The target is a Nudix hydrolase domain-containing protein from Bacteroidota, and the sequence shown may be a single domain of it. The binding site combines a helical region near its C-terminus with neighboring loops and a few strand residues.

Target sequence: MTKRFNIRVYALISNGAGEILVSDEMRHGRAFTKFPGGGLEWGEGLKTALERELMEELGLACQVGRLFYVNDFFQASAFRAEDQLLSFYYEASTIDPSGIPATQHAYPLLEEGEKFRWLEVKTIRPEMFTFPIDQVVAAMLRSQPE

Starting minibinder, 87 residues: SLNEDLESVNVNIYFDDDDDEPEVNVLFFGEDYPFVSVETFELTEEEIEELLEDLENRLGGFEVILVRELQEDPDFLMIHISFRRVR

Computed backbone of the complex, before any changes:
């Protein structure tokens, strides 16, 4: 059993109307909701990895800004028990938020795939997110002053 | 630091077929959902049942509002249980 660190990078993308972008996914029969992003690959810096993930997921170039949060507690991956997560959350933006492929879809998703939606920050709740570190970030976003 | 100021508690349990003591991650949130703290335990199945019973049986004054399962590996299961304070 090989223990390893799994470094994740996620984006907090605002549309300027008090909403944050979230991802609804269906994989292998399980639906979940999280922030956009993914894994760091060998040879990448954290911001470069996030830029790559956002291009892959959104089809848009996004500008990665300041670091918002990194979990400071132990967290095992929900997908691989041997992985210990370190998850970095960055503020991010694009010139044109209306170009982001967000939809008004039903969730949880019923078919394999990934869709994005805008979520109102004033009513965000930790339990809207499937994974513990995202739940912490949701609480932090809810608690921010305007 | 735990009781009267808390609004919700999220319990995440990670079961591995080869592990008798699942990892349990407990997230505490206060009124209006500021994050308060996290505690991580390795608990037996019996201890997990006791924790959930203590939360639900009003020692903490909470009720279950959500149960979610995630399993992509047949040997590994995550369960997420959210509790909210009973008014």
């Amino acid at each position: 059993m090989t223990k390893r660190f799994n470094i994740r990078v996620y984006a907090l993308i605002s549309n300027g109307a008090g909403e944050i972008l979230v991802s609804d996914e269906m994989r292998h029969g399980r639906a979940f909701t999280k922030f956009p992003g993914g894994g760091l690959e060998w040879g990448e810096g954290l911001k470069t990895a996030l830029e790559r993930e956002l291009m892959e997921e959104l089809g848009l170039a996004c500008q990665v800004g300041r670091l918002f949060y990194v979990n400071d507690f132990f967290q095992a991956s929900a997908f691989r028990a041997e992985d210990q997560l370190l998850s970095f959350y960055y503020e991010a933006s694009t010139i044109d938020p209306s170009g982001i492929p967000a939809t008004q879809h039903a969730y949880p998703l019923l078919e394999e795939g990934e869709k994005f939606r805008w979520l109102e920050v004033k009513t965000i709740r930790p339990e809207m997110f499937t994974f513990p570190i995202d739940q912490v970030v949701a609480a932090m976003l809810r608690s921010q002053p305007e | 630091s735990l009781n009267e100021d808390l609004e919700s508690v999220n319990v995440n349990i990670y079961f591995d077929d080869d592990d008798d003591e699942p990892e349990v991650n407990v997230l505490f949130f206060g009124e209006d959902y500021p994050f308060v703290s996290v505690e991580t335990f390795e608990l037996t199945e019996e201890e997990i049942e006791e924790l959930l019973e203590d939360l639900e049986n009003r020692l903490g004054g909470f009720e279950v509002i959500l149960v979610r399962e995630l399993q992509e590996d047949p040997d590994f299961l995550m369960i997420h249980i959210s509790f909210r304070r009973v008014r």

Every structure and outcome here comes from computation, not from experiment. Each mutant is made from the best design so far, called the template, and replaces it only by ranking better.

## Mutant 1: position 69

Problem: What follows from changing E to I at position 69, in the binder's fourth strand?

Solution: The mutant ranks worse. E69 only grazes target R30, and isoleucine finds no steady partner. Elsewhere, binder R84 gains packing on target R125, but binder N10, Y14 and Y33 lose packing, so the cost may be indirect.

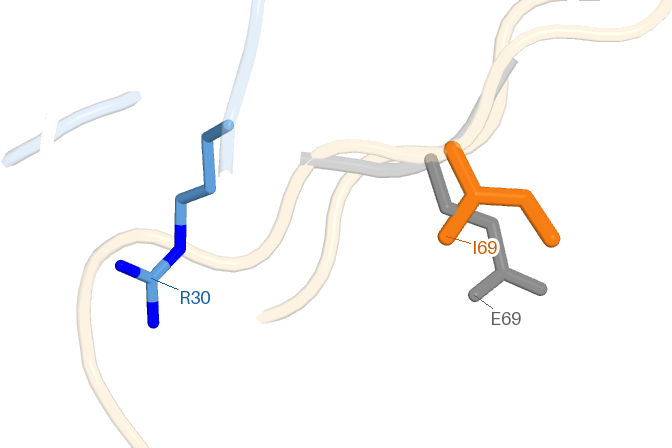
E to I at position 69 near target R30, with the old side chain gray, the new one orange and the target blue. Here and below, any dashes link polar atoms that lie close in one sampled model; the description keeps to bonds found in a majority of the models.

## Mutant 2: position 76

Problem: How does F to L at position 76, in strand 5, compare?

Solution: It ranks about the same, and the template keeps F76. Leucine preserves the packing on target A78 and A81 and adds R80, suggesting that this loop does not need an aromatic partner here.

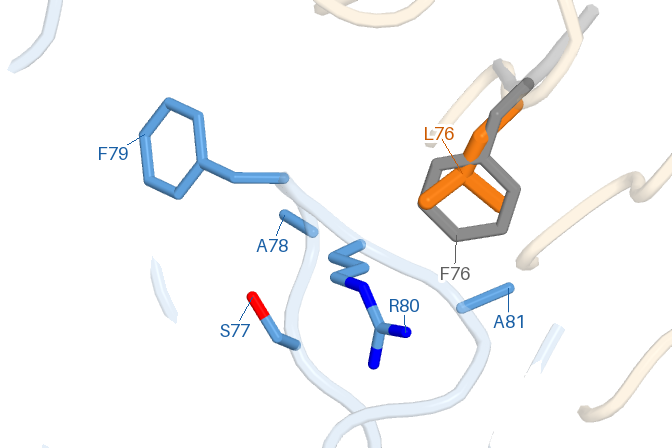
F to L at position 76, with target residues S77 through A81.

## Mutant 3: position 80

Problem: What does H to W at position 80, also in strand 5, do?

Solution: It is predicted to destabilize the complex. H80 hydrogen-bonds to target Q135, whereas the mutant cannot be placed reliably. The larger ring may not fit this polar contact.

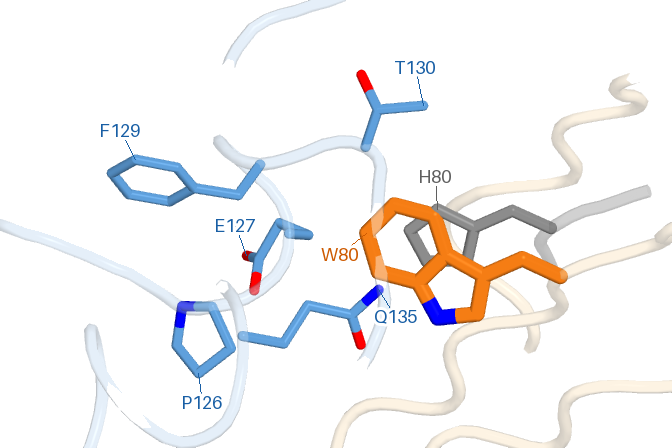
H to W at position 80, with target E127, T130 and Q135.

## Mutant 4: position 82

Problem: Further along that strand, how does S to N at position 82 fare?

Solution: The mutant is inferior by the score. Serine hardly reaches target E127. Asparagine packs against it, but binder L66 stops doing so, perhaps trading a useful contact for a poorer one.

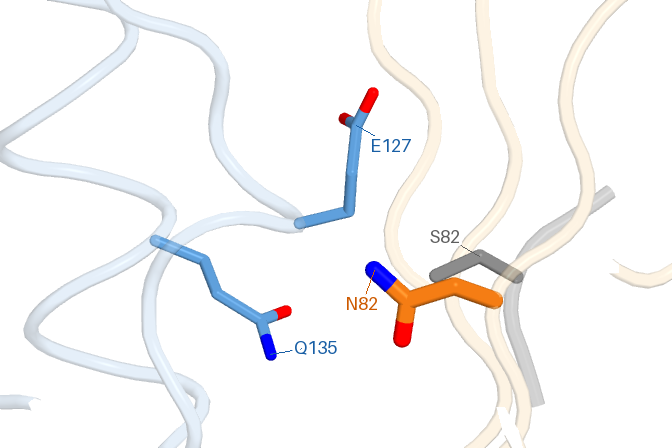
S to N at position 82, with target E127 and Q135.

## Mutant 5: position 65

Problem: What is the effect of I to P at position 65, in strand 4?

Solution: It ranks worse. I65 rests against target E127, and with proline the binding geometry becomes uncertain. Proline lacks a backbone NH and may disturb the sheet.

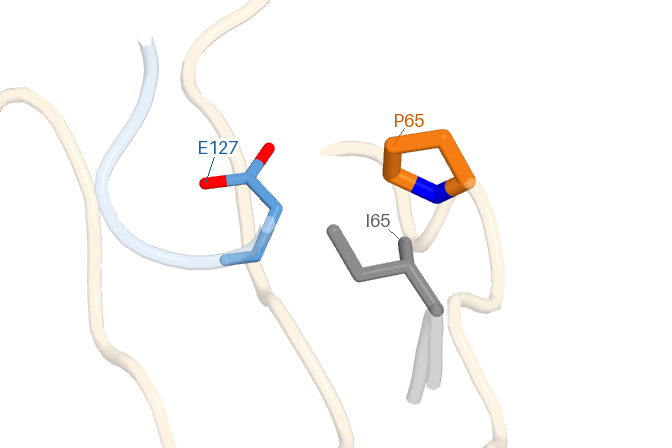
I to P at position 65, beside target E127.

## Mutant 6: position 34

Problem: In a binder loop, what comes of P to A at position 34?

Solution: The mutant ranks far worse and has no dependable pose. P34 only brushes target A139 and S143, too little to explain the drop. Its rigid ring may shape the loop carrying binder D32, Y33 and F35, which all contact the target.

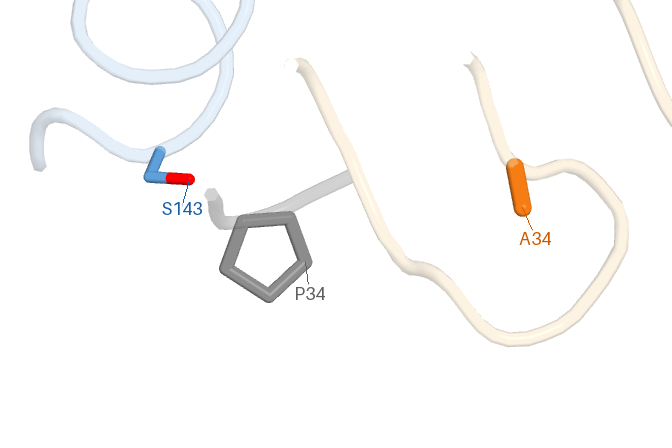
P to A at position 34, laid onto the template's pose near target S143.

## Mutant 7: position 33

Problem: How does the neighboring change, Y to D at position 33, rank?

Solution: It is inferior by the score. Tyrosine lies against target R125, P126 and R142, while aspartate merely skims S143. Binder P34 gains packing, but binder N10, Y14 and L70 lose some. A negative charge apparently cannot replace the broad ring, even near arginines.

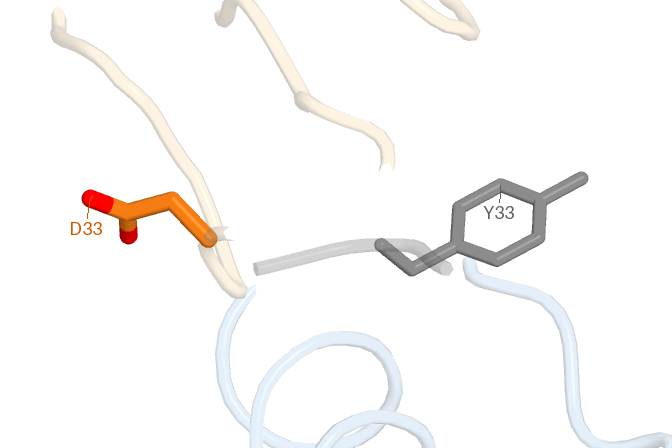
Y to D at position 33, with the old binder laid onto the new pose.

## Mutant 8: position 70

Problem: What happens with L to V at position 70, in strand 4?

Solution: The two are about level by the score, so L70 stays. Valine loses target R30 but keeps F79 and F131, which suggests that the hydrophobic contacts matter more.

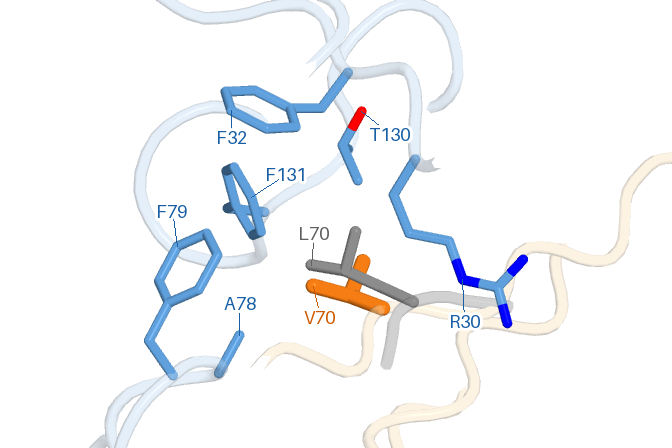
L to V at position 70, with target R30, F79 and F131.

## Mutant 9: position 14

Problem: Where does Y to V at position 14, in strand 1, leave the design?

Solution: It ranks worse. Y14 hydrogen-bonds to target Q75 and leans on A78, and the mutant's placement is unreliable. Valine has no hydroxyl and probably lacks the reach for that loop.

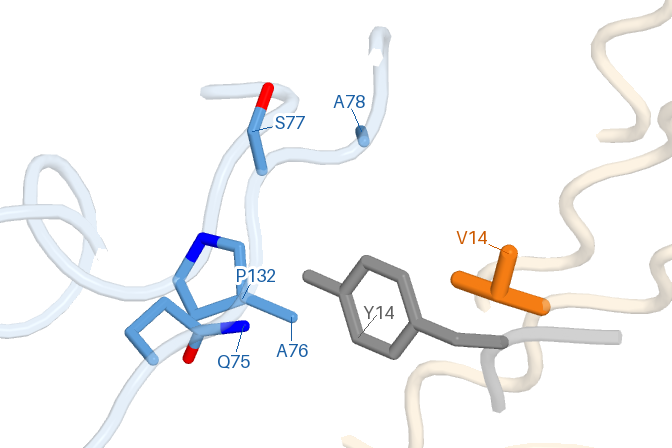
Y to V at position 14, with target Q75, A78 and P132.

## Mutant 10: position 42

Problem: What does E to F at position 42, in strand 3, do?

Solution: It is predicted to stabilize the complex, and this mutant becomes the template. Glutamate has no lasting target contact, whereas phenylalanine packs against target F74, plausibly covering exposed hydrophobic surface.

Other contacts shift and may contribute. Binder N12 takes over from N10 in hydrogen-bonding to target Q135, binder Y14 reaches target P132, and binder E23 bonds to the backbone of target A76.

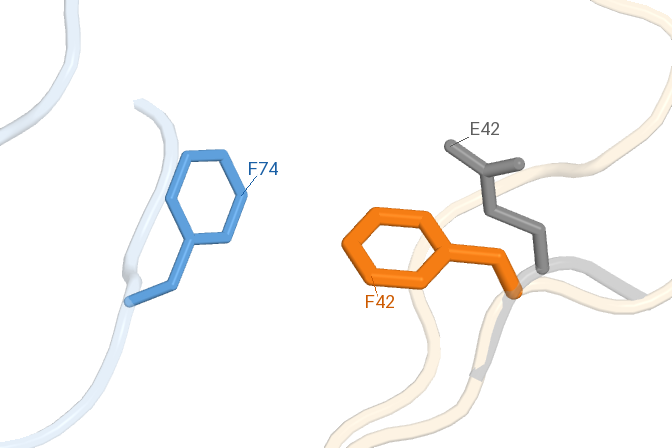
E to F at position 42, beside target F74.

## Mutant 11: position 12

Problem: How does N to F at position 12, in strand 1, fare?

Solution: The mutant is far superior by the score, so the template now carries F12 and F42. N12 touches target P132 and hydrogen-bonds to Q135. Phenylalanine gives up that bond and packs across target F131, P132 and Q135. Burying this largely nonpolar patch probably outweighs the lost bond.

Binder N10 and F76 gain packing, and binder D32 adds a backbone hydrogen bond to target R142. Meanwhile, the contacts just gained by binder Y14, E23 and F42 disappear.

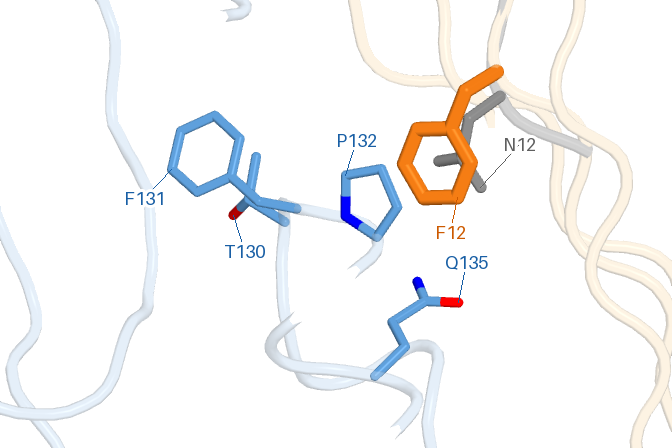
N to F at position 12, with target F131, P132 and Q135.

## Mutant 12: position 33

Problem: What follows from Y to H at loop position 33?

Solution: It ranks worse. Histidine still meets target R125, P126 and R142, but binder D32 loses its backbone hydrogen bond to that last arginine. The smaller ring may support the loop less well.

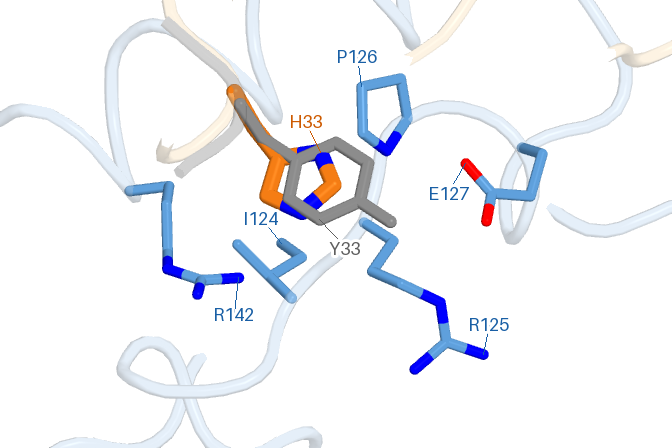
Y to H at position 33, with target R125, P126 and R142.

## Mutant 13: position 84

Problem: How does reversing a charge, R to E at position 84 in strand 5, turn out?

Solution: The change is predicted to destabilize the complex. R84 forms a salt bridge with target E127, despite lying near target R125. Glutamate replaces the bridge with likely repulsion from E127. Binder L66 also loses that residue, although binder F42 regains target F74.

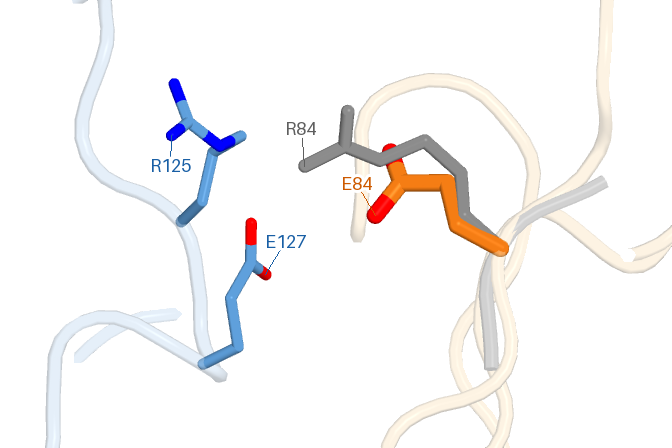
R to E at position 84, with target R125 and E127.

## Mutant 14: position 68

Problem: What is the result of R to M at position 68, in strand 4?

Solution: By the score, it is far inferior. Both side chains pack against target T130, but only arginine hydrogen-bonds to the backbone of target E127 and F129. Methionine has no side-chain donor, which probably explains the loss. Binder L66 also leaves target E127, and a new bond from binder N10 to target Q135 does not compensate.

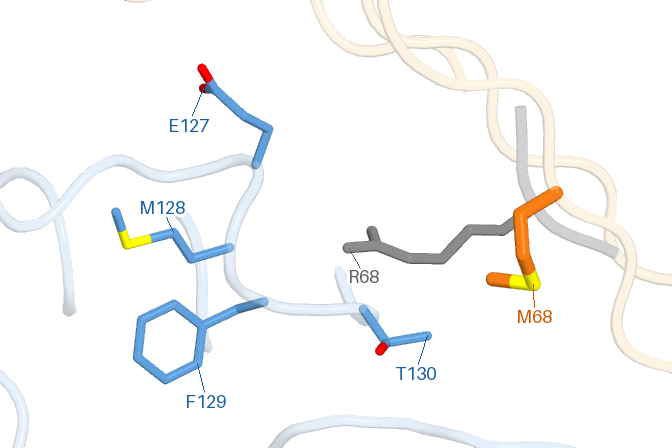
R to M at position 68, with target E127, F129 and T130.

## Mutant 15: position 33

Problem: Back in the loop, how does Y to T at position 33 compare?

Solution: This mutant ranks worse. Threonine keeps target P126 and R142, even hydrogen-bonding to the latter, but loses R125. Binder D32 forfeits its salt bridge and backbone bond to target R142. Tyrosine seems to suit this surface better than any of the smaller side chains tried.

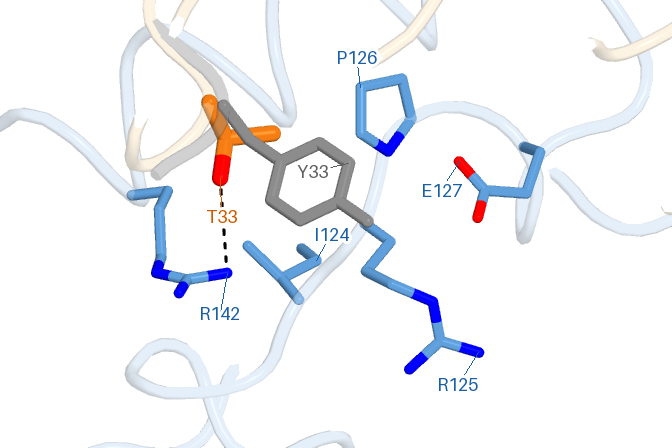
Y to T at position 33, with target R125, P126 and R142.

## Mutant 16: position 10

Problem: What does N to F at position 10, in strand 1, bring?

Solution: It is predicted to destabilize the complex greatly. N10 sits against target Q135, and no trustworthy arrangement emerges with phenylalanine. Unlike position 12, this spot may lack room for a ring.

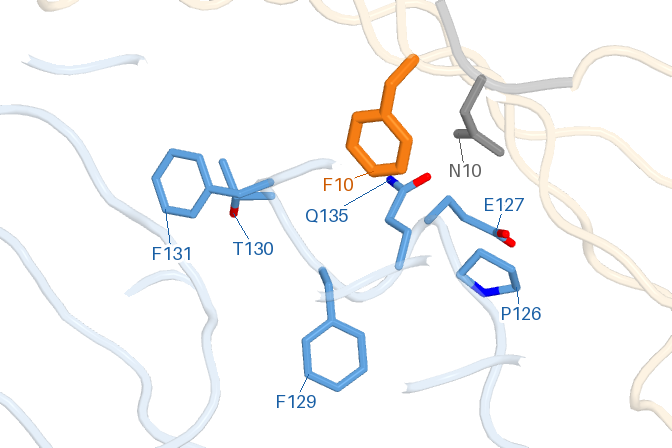
N to F at position 10, laid onto the template's pose near target P126, T130 and Q135.

## Mutant 17: position 34

Problem: With binder F12 and F42 in place, how does P to A at position 34 fare?

Solution: Again it ranks far worse. Proline's faint contacts with target A139 and S143 give way to an uncertain pose. The repeat is consistent with a role in loop shape.

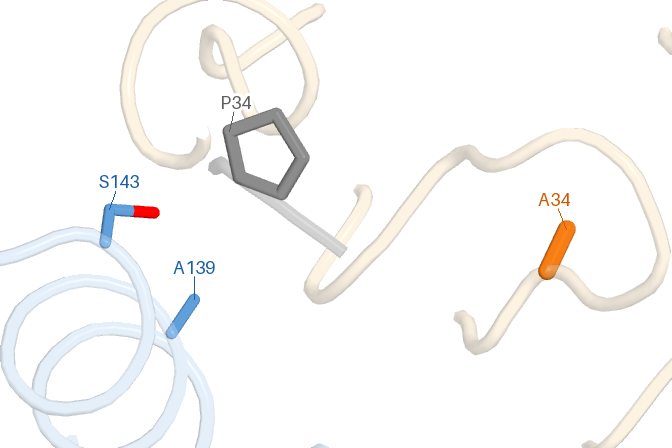
P to A at position 34, laid onto the template's pose near target A139 and S143.

## Mutant 18: position 29

Problem: What comes of F to L at position 29, in strand 2?

Solution: The mutant is far inferior by the score. Leucine keeps target P126 and A139 but loses Q135, which gains a hydrogen bond from binder N10. Binder D32 loses its bonds to target R142, and binder Y33 leaves target R125. The full ring may both cover the helix and brace the adjoining binder loop.

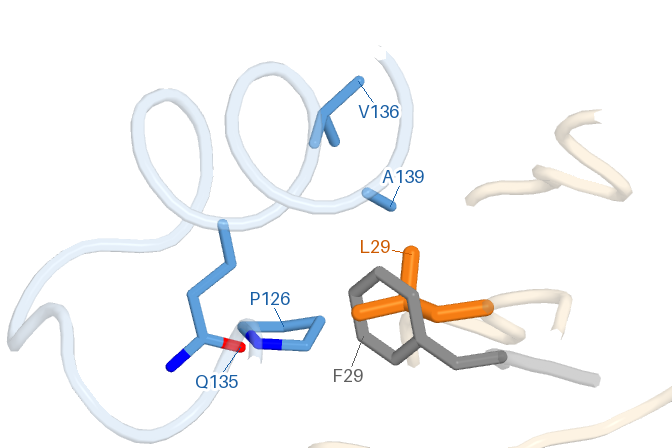
F to L at position 29, with target P126, Q135 and A139.

## Mutant 19: position 69

Problem: How does E to H at position 69, in strand 4, rank?

Solution: It is roughly tied with the template, which keeps E69. Neither side chain holds a target contact, and direct contacts do not explain why histidine is tolerated when isoleucine, on an earlier template, is not.

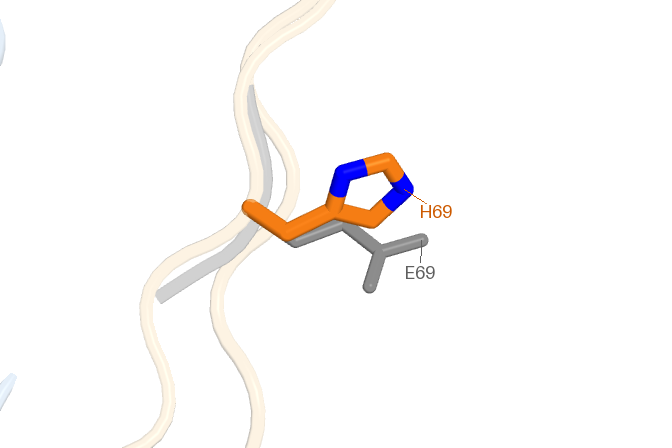
E to H at position 69, with no target residue close enough to draw.

## What the target wants

The best design combines E to F at position 42 with N to F at position 12. It ranks far better than the start, and its interface is predicted with confidence.

Final sequence: SLNEDLESVNVFIYFDDDDDEPEVNVLFFGEDYPFVSVETFFLTEEEIEELLEDLENRLGGFEVILVRELQEDPDFLMIHISFRRVR

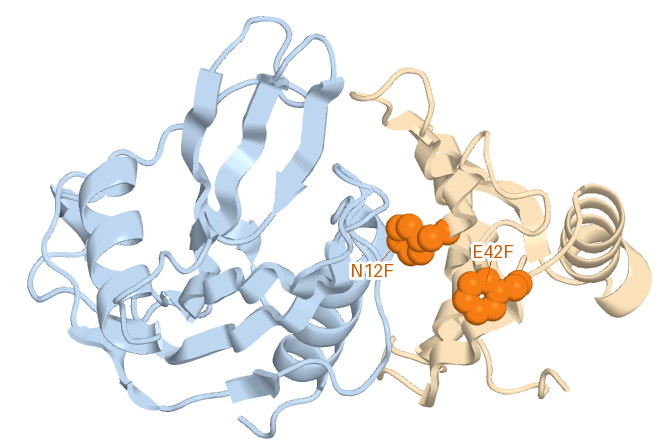
The final complex, with the target pale blue, the binder pale orange and the changed side chains, F12 and F42, as orange spheres.

The predictions favor aromatic cover of the target's helical region: binder F12 on target F131, P132 and Q135, binder F29 on target P126, Q135 and A139, and binder Y33 on target R125, P126 and R142. Binder F42 is favored when introduced, though its contact with target F74 does not persist in the final model.

They also favor specific polar partners: binder R68 for the target backbone at E127 and F129, binder R84 for the charge of target E127, binder Y14 for target Q75, and binder H80 for target Q135. Binder positions 70 and 76 tolerate somewhat smaller hydrophobic side chains.

On the binder, the predictions argue against bulky rings at 10 and 80, smaller residues at 14, 29 and 33, proline at 65, isoleucine at 69, asparagine at 82, an acid at 84, and especially the loss of P34 or R68.